Student: The target is the bacterial small ribosomal subunit protein uS17, with this sequence: MTEANTETGSSATEAATAGRGRRQVKVGTVISDKMDKTVVVSVEKPVMHRLYHRMMKRSSKFVAHDENNECREGDVVSLVSSRPLSKRKRWRVQEVLQRAEG

The starting nanobody is: EVQLVESGGGVVQPGGSLRLSCAASGFTADYSVDYWYRQAAGIERELIARIRSSGTPDYVDSVKGRFTISRDNSENTMYLQMNSLRAEDTGLYYCAKRLYYRDTNSAESIWGQGTLVTVSS

Computed backbone of the complex, before any changes:
């Protein structure tokens, strides 16, 4: 049994546990906000190319819950894991970090 | 490695004002969300204000209209302007930062040591 960080609904609780070092989150850009309380977020990460032994960027799409419908296309957001809210929705928008230009 | 130092606490009469400061040592995070919390004796620490990396503030209802959070990015300092103070605002005030790193998909939470605010008649 793994104790994943499944904090839902309260960022204050997560801040109160400071001193645990860095936690895994996804930081990415919203590419779709067309569904109610659901956004698609593009997250880039460096990966090592096995054949060429070079660092490459790889984009992945994550479906995340946006409880307040506050995300818009182009926003930079943080995602945290949560208990599944549906078959495909295992991520939740923690915060909107930066609004899109415009 | 990042350290936060609060200042500006003290004793003030009801209806008075104080301005708290939270100075940070340098950091290289891609985004930062900054917070003020307070803790009264015997009570859990509560979030009272947040300012996002974009500069957008949020407040709990009990301080809306009385407290203003702000940030000076050039000085790595965050402020909390507290007006119309009440006895129930007495407590230890903490600043906190959550730093986000895009290249590692990680976040880090840093806390200050607290500054005491006493509102007494």
């Amino acid at each position: 049994m793994t104790e994943a960080n499944t904090e839902t609904g309260s960022s204050a609780t997560e801040a109160a546990t400071a001193g645990r070092g860095r936690r895994q989150v996804k930081v990415g850009t919203v590419i779709s906000d067309k569904m109610d309380k659901t956004v698609v977020v593009s997250v880039e990460k460096p990966v090592m190319h096995r054949l060429y032994h070079r660092m490459m960027k790889r984009s992945s799409k994550f479906v995340a819950h946006d409880e307040n419908n506050e995300c818009r296309e182009g926003d930079v957001v943080s995602l945290v894991s949560s208990r599944p809210l549906s078959k495909r929705k295992r991520w939740r928008v923690q915060e909107v970090l930066q609004r899109a230009e415009g | 490695e990042v350290q936060l130092v609060e200042s500006g606490g003290g004793v003030v009469q009801p209806g008075g004002s104080l301005r708290l400061s939270c100075a940070a040592s340098g950091f290289t995070a891609d985004y930062s969300v900054d917070y003020w919390y307070r803790q009264a004796a015997g009570i859990e620490r509560e979030l009272i204000a947040r300012i996002r990396s974009s500069g957008t503030p949020d407040y709990v209802d009990s301080v809306k209209g009385r407290f203003t959070i702000s940030r000076d990015n050039s000085e790595n300092t965050m402020y909390l302007q507290m007006n119309s103070l009440r006895a129930e605002d007495t407590g230890l005030y903490y600043c906190a930062k959550r730093l986000y790193y895009r290249d590692t998909n990680s976040a880090e939470s840093i806390w200050g040591q607290g500054t005491l605010v006493t509102v007494s008649s």

Tutor: Every structure and outcome here comes from computation, and none is confirmed by experiment.

Student: What does Arg102Pro do in the binder's CDR3?

Tutor: It is predicted to be neutral. The arginine rests against target Val27 and hydrogen-bonds to target Thr29. Proline keeps the Val27 contact and gives up the hydrogen bond, which suggests that this bond contributes little. The starting design remains the running best.

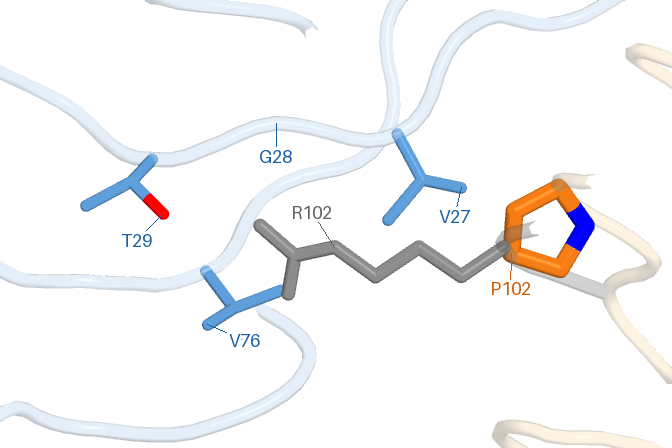
Arg102Pro, with the old side chain in gray, the new one in orange, and target Val27, Thr29 and Val76 in blue. Only one of the repeated predictions is pictured each time, with dashes for its possible hydrogen bonds; only those that persist from model to model count as bonds in the text.

Student: How does Arg98Trp fare in the same loop?

Tutor: It scores below the running best and is dropped. Binder Arg98 lies against target Gln94 and forms a salt bridge with target Glu95. With tryptophan, the binder cannot be placed reliably, so there are no new contacts to interpret. The large indole ring may fit poorly against this target strand.

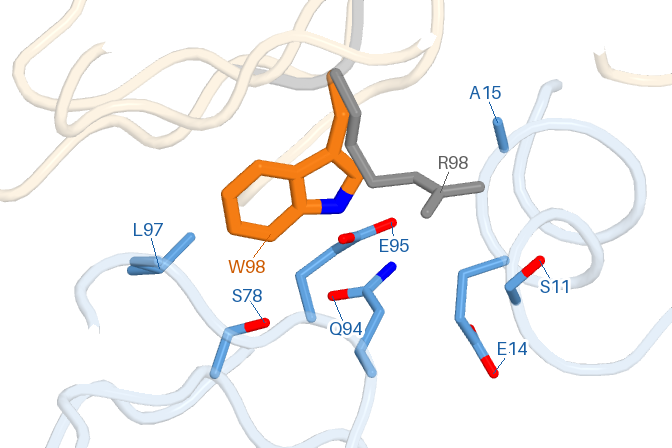
Arg98Trp near target Ser78, Gln94, Glu95 and Leu97.

Student: What about Arg52Ser in CDR2?

Tutor: The calculation is indifferent to it, so arginine stays. Binder Arg52 sits close to another positive charge, target Arg99, whereas serine only grazes target Val96. Removing a possible repulsion sounds useful, but brings no evident gain here.

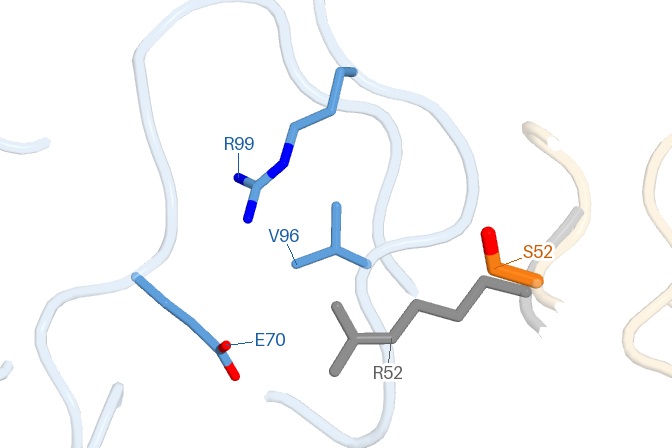
Arg52Ser with target Glu70, Val96 and Arg99.

Student: And a larger side chain in CDR3, Ser106Phe?

Tutor: This variant scores level with the running best and is not kept. Both serine and phenylalanine lean on target Arg22. A backbone hydrogen bond also appears between binder Ser109 and target Gly21, yet the ring and the extra bond together offer no net advantage.

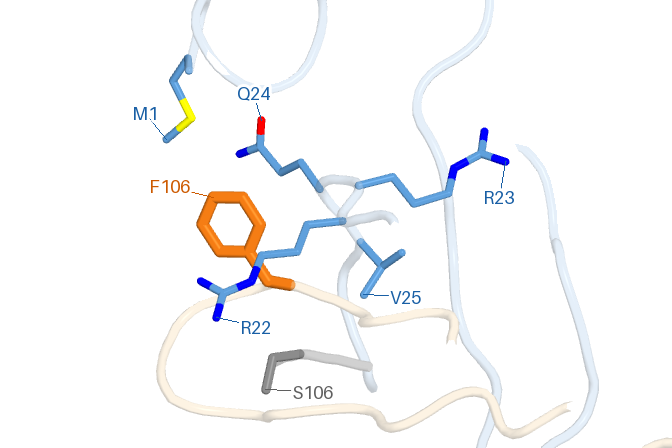
Ser106Phe beside target Arg22, Arg23, Gln24 and Val25.

Student: Does Thr104Ile, nearby in CDR3, matter?

Tutor: Its predicted effect is negligible. Threonine only brushes target Arg22 and Gln24, and isoleucine only brushes Gln24. A more hydrophobic side chain probably has little to bury itself against here, and threonine is retained.

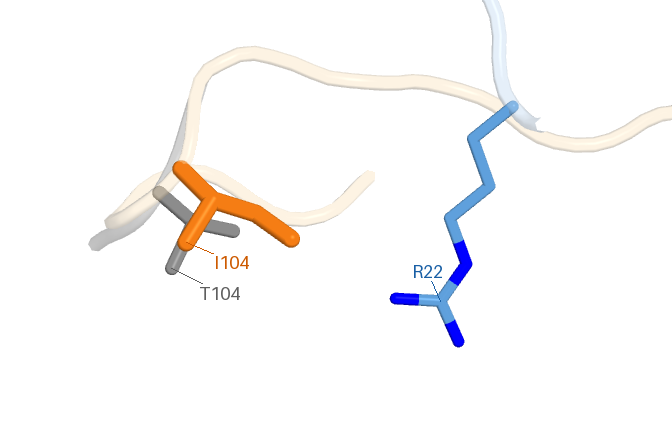
Thr104Ile with target Arg22.

Student: What happens with Ser54Gly in CDR2?

Tutor: It is favored by the calculation and becomes the running best. Serine makes only glancing contact with target Leu97, Gln98 and Arg99, and glycine does the same with Leu97 and Gln98. The binder shifts, however, and its Arg52 now packs against target Val96. Glycine allows backbone angles that other residues resist, so the loop may settle more comfortably along the target strand.

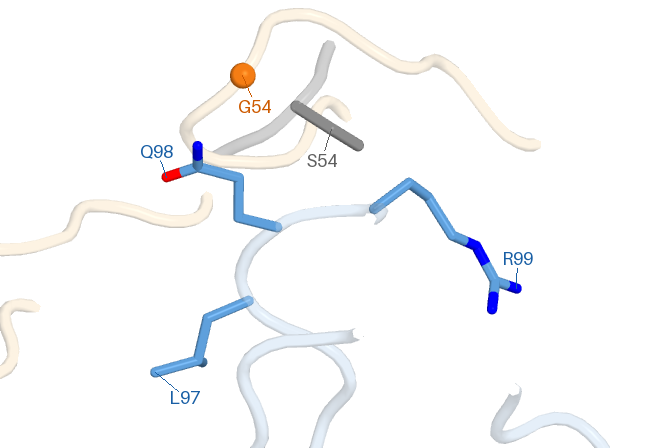
Ser54Gly next to target Leu97, Gln98 and Arg99.

Student: With Gly54 in the binder, what does Thr104Ile do?

Tutor: Again it is predicted to be neutral and is left out. As before, a faint contact with target Arg22 goes while one with Gln24 remains. The pose moves, separating binder Arg98 from target Gln94 and binder Tyr101 from target Arg22, at no apparent cost.

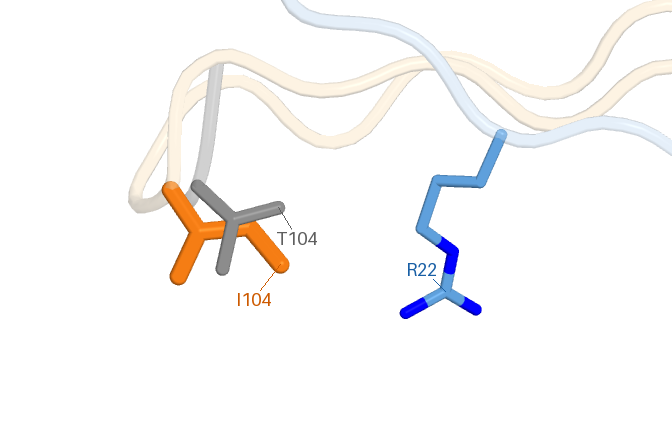
Thr104Ile in the binder carrying Gly54, with target Arg22.

Student: How about Tyr35Gln in CDR1?

Tutor: It scores about the same as the running best, so tyrosine stays. Tyr35 hydrogen-bonds to target Glu95 and packs against it, while the shorter glutamine finds no lasting partner. Elsewhere, binder Asn105 gains a hydrogen bond to the backbone of target Val27, while binder Arg98 loses its packing with target Gln94 and binder Tyr100 its hydrogen bond to target Ser78. The tyrosine's contacts seem dispensable, or else are compensated.

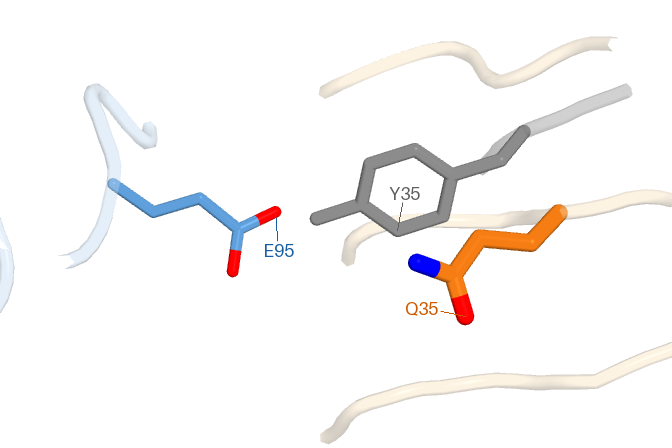
Tyr35Gln with target Glu95.

Student: What is the outcome of Ala107Arg in CDR3?

Tutor: It is predicted to be strongly deleterious and is discarded. Binder Ala107 makes a backbone-to-backbone hydrogen bond with target Arg23 and tucks against target Val25. The arginine variant yields no trustworthy arrangement of the complex. Plausibly, a long, positive side chain has no room where the backbones meet, especially beside an arginine-rich stretch of the target.

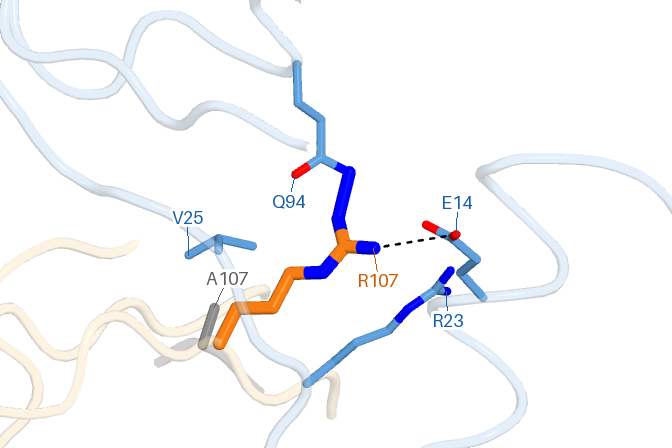
Ala107Arg among target Glu14, Arg23, Val25 and Gln94.

Student: And its neighbor, Glu108Asp?

Tutor: The calculation has no real preference, and glutamate remains. Glu108 both packs against target Arg22 and forms a salt bridge with it; the shorter aspartate keeps just the bridge. Packing also lapses between binder Arg98 and target Gln94, and between binder framework residue Trp111 and target Ala16. Either acid appears to serve.

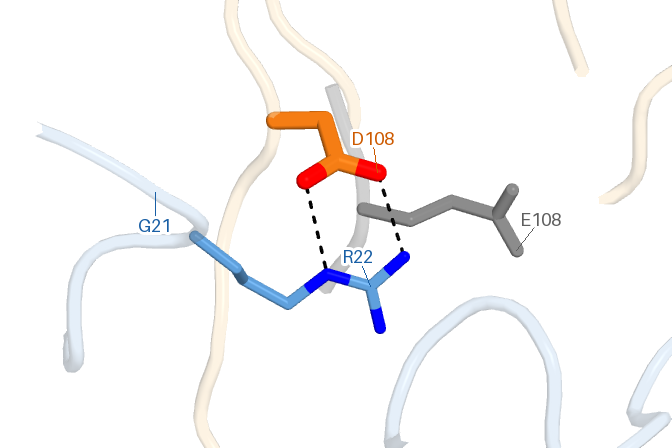
Glu108Asp beside target Gly21 and Arg22.

Student: What does Ser106Ala show?

Tutor: It ties with the running best and is not adopted. Alanine rests on target Arg22 as serine does, although binder Arg98, Tyr100 and Trp111 lose contacts with target Gln94, Ser78 and Ala16, respectively. Since phenylalanine is also tolerated, this position seems to need neither a hydroxyl nor a particular size.

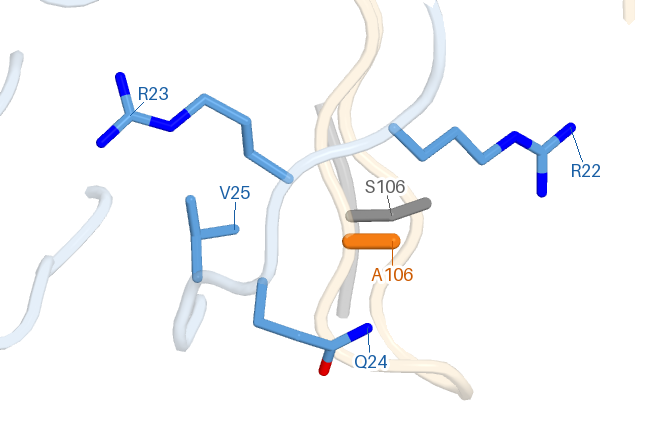
Ser106Ala with target Arg22, Arg23, Gln24 and Val25.

Student: How does Tyr101Asp, an added acid in CDR3, compare?

Tutor: The predicted effect is about nil, so tyrosine is kept. Its ring lies against target Arg22, whereas aspartate holds no consistent contact despite its complementary charge. In the shifted pose, binder Arg102 hydrogen-bonds to target Thr29, and binder Ser106 trades packing for a hydrogen bond with target Arg22. Binder Arg98 and Tyr100 lose contacts with target Gln94 and Ser78, respectively. These gains and losses may cancel.

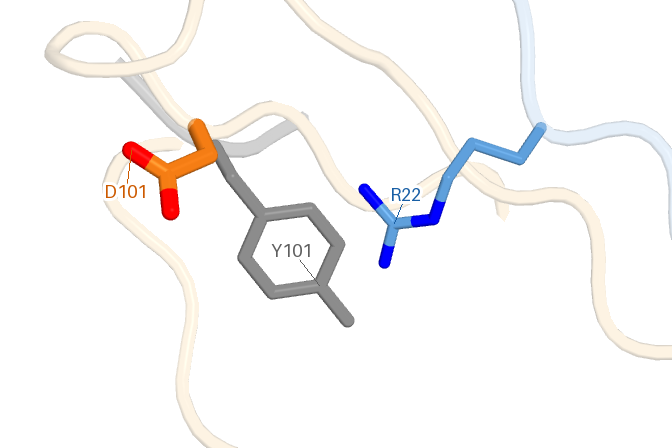
Tyr101Asp with target Arg22.

Student: What about Tyr31Val in CDR1?

Tutor: It scores far below the running best and is rejected. Binder Tyr31 covers a hydrophobic patch formed by Val27, Val76 and Leu97 on the target's strands. With valine, no dependable pose emerges. Valine is hydrophobic too, so the likely problem is that it lacks the reach and breadth to span the patch.

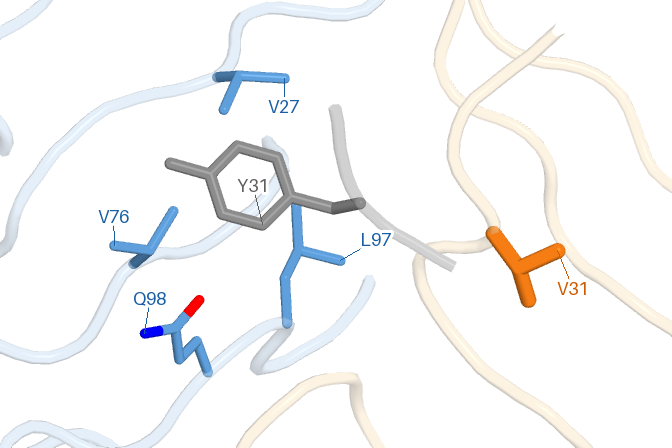
Tyr31Val laid onto the earlier design's pose, with target Val27, Val76, Leu97 and Gln98.

Student: Arg50Glu reverses a charge in CDR2. What follows?

Tutor: It is predicted to be neutral, and arginine stays. Packing and a salt bridge with target Glu95 give way to neighboring negative charges. As the binder repositions, its Tyr100 comes against target Glu95, while its Tyr35, Arg98 and Trp111 lose packing with target Glu95, Gln94 and Ala16, respectively. The contacts do not explain why the reversal is tolerated.

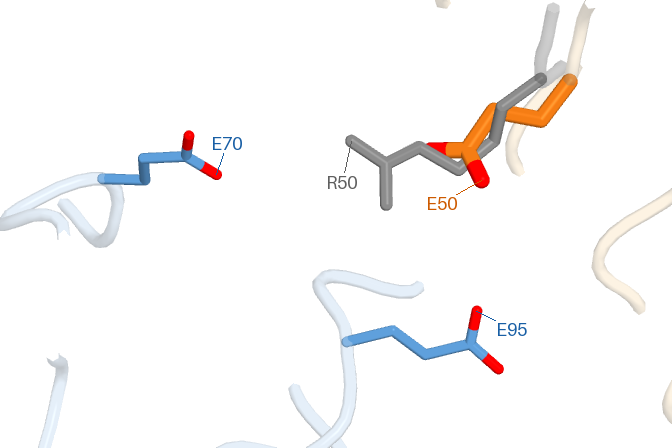
Arg50Glu near target Glu70 and Glu95.

Student: How does Asn105Asp in CDR3 turn out?

Tutor: The predicted effect is positive, and Asp105 joins Gly54 in the running best. Aspartate preserves asparagine's backbone hydrogen bond with target Val25 and adds salt bridges to target Lys26 and Lys45. The pose adjusts, with binder Arg98, Tyr100 and Trp111 losing contacts to target Gln94, Ser78 and Ala16, respectively. A reasonable inference is that nearly the same shape, now negatively charged, better suits this basic surface.

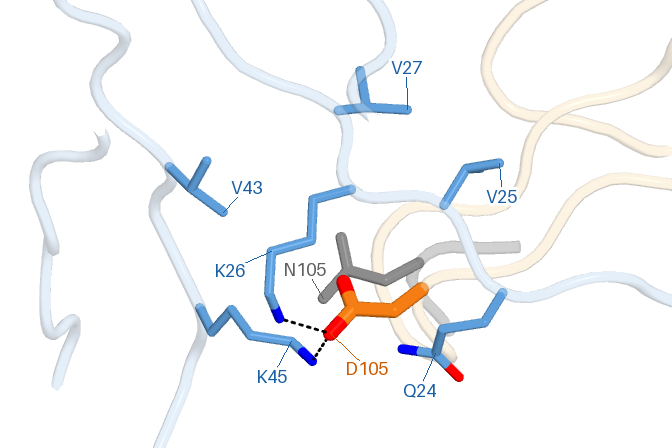
Asn105Asp with target Val25, Lys26, Val27 and Lys45.

Student: On that background, what does Tyr101His do?

Tutor: It is neither favored nor disfavored, and is not carried forward. In the current running best, binder Tyr101 has no persistent target contact, and histidine merely skims target Arg22 as the pose shifts. Together with the aspartate variant, this suggests an undemanding position.

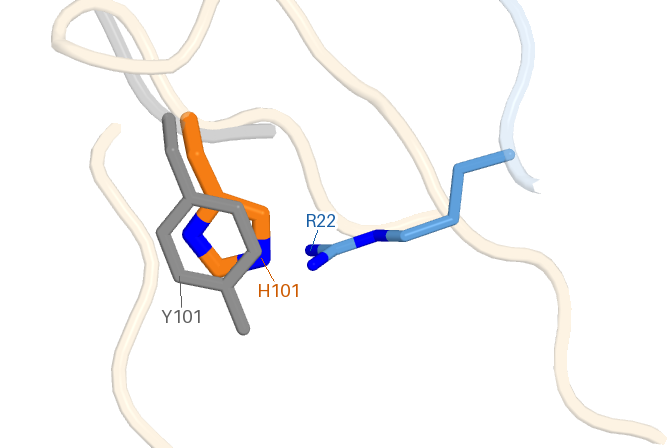
Tyr101His with target Arg22.

Student: And Val33His in CDR1?

Tutor: The calculation disfavors it, so valine stays. Binder Val33 packs against target Glu95 and Leu97, and histidine keeps both contacts while adding a hydrogen bond to Glu95. But the binder moves: its Tyr35 loses packing with target Glu95, and its Arg52 with target Val96 and Leu97. The bigger ring may disturb its neighbors more than the new bond repays.

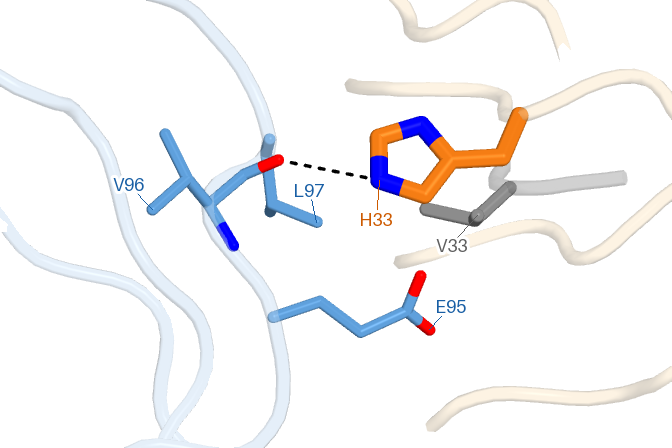
Val33His against target Glu95, Val96 and Leu97.

Student: What does Arg98Tyr do in CDR3?

Tutor: It is predicted to be beneficial and becomes the running best. By now binder Arg98 hardly reaches target Gln94 and Glu95. Tyrosine hydrogen-bonds to target Ser78 and Gln94, and packs against both as well as Glu95 and Leu97. In the altered pose, binder Arg50 gains a salt bridge with target Glu70, while binder Arg52 gains one with Glu95 and rests against target Arg99. Binder Tyr31, Arg52 and Tyr100 give up packing with target Val27, Leu97 and Ser78, respectively.

Tyrosine's smaller ring and terminal hydroxyl may suit this site in a way tryptophan does not, though the two substitutions are made in different backgrounds.

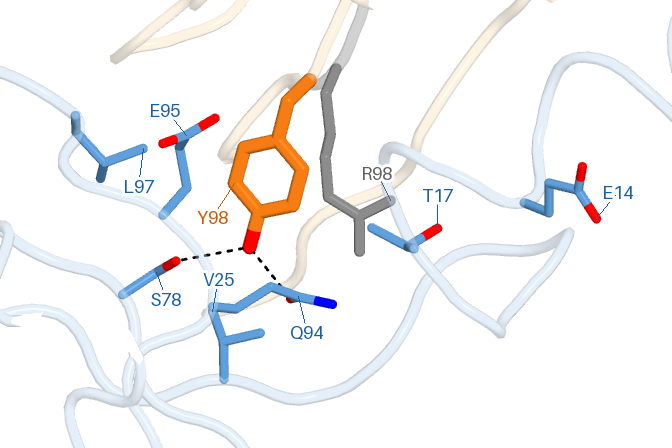
Arg98Tyr among target Ser78, Gln94, Glu95 and Leu97.

Student: Which design is best overall?

Tutor: Ser54Gly+Arg98Tyr+Asn105Asp, which scores far above the start, with moderate confidence in its predicted interface. Its sequence is: EVQLVESGGGVVQPGGSLRLSCAASGFTADYSVDYWYRQAAGIERELIARIRSGGTPDYVDSVKGRFTISRDNSENTMYLQMNSLRAEDTGLYYCAKYLYYRDTDSAESIWGQGTLVTVSS

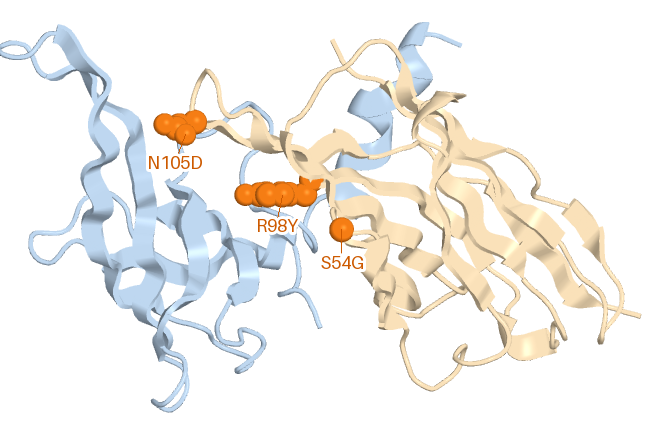
The whole final complex, with the target in pale blue, the binder in pale orange and Ser54Gly+Arg98Tyr+Asn105Asp as orange spheres.

Student: What does this target want from a binder?

Tutor: The predictions favor well-fitted aromatic side chains on the target's strands: binder Tyr31 over target Val76 and Leu97, and binder Tyr98 combining packing with hydrogen bonds to target Ser78 and Gln94. Binder Tyr100 covers target Val25 and Val27, though no variant tests it.

They also favor CDR3 pairing its backbone with target Arg23 and Val25, using a small residue at binder position 107 and an acid at 105. The salt bridges from Asp105 do not persist in the final model, so that explanation stays tentative. Glycine is preferred to serine at binder position 54, perhaps for its flexibility.

Binder positions 35, 50, 52, 101, 102, 104, 106 and 108 tolerate the individual substitutions tried, even some that remove a hydrogen bond or salt bridge. What the predictions discourage in the binder is shrinking Tyr31 to valine, placing tryptophan at 98, or replacing compact Val33 and Ala107 with the bulkier histidine and arginine.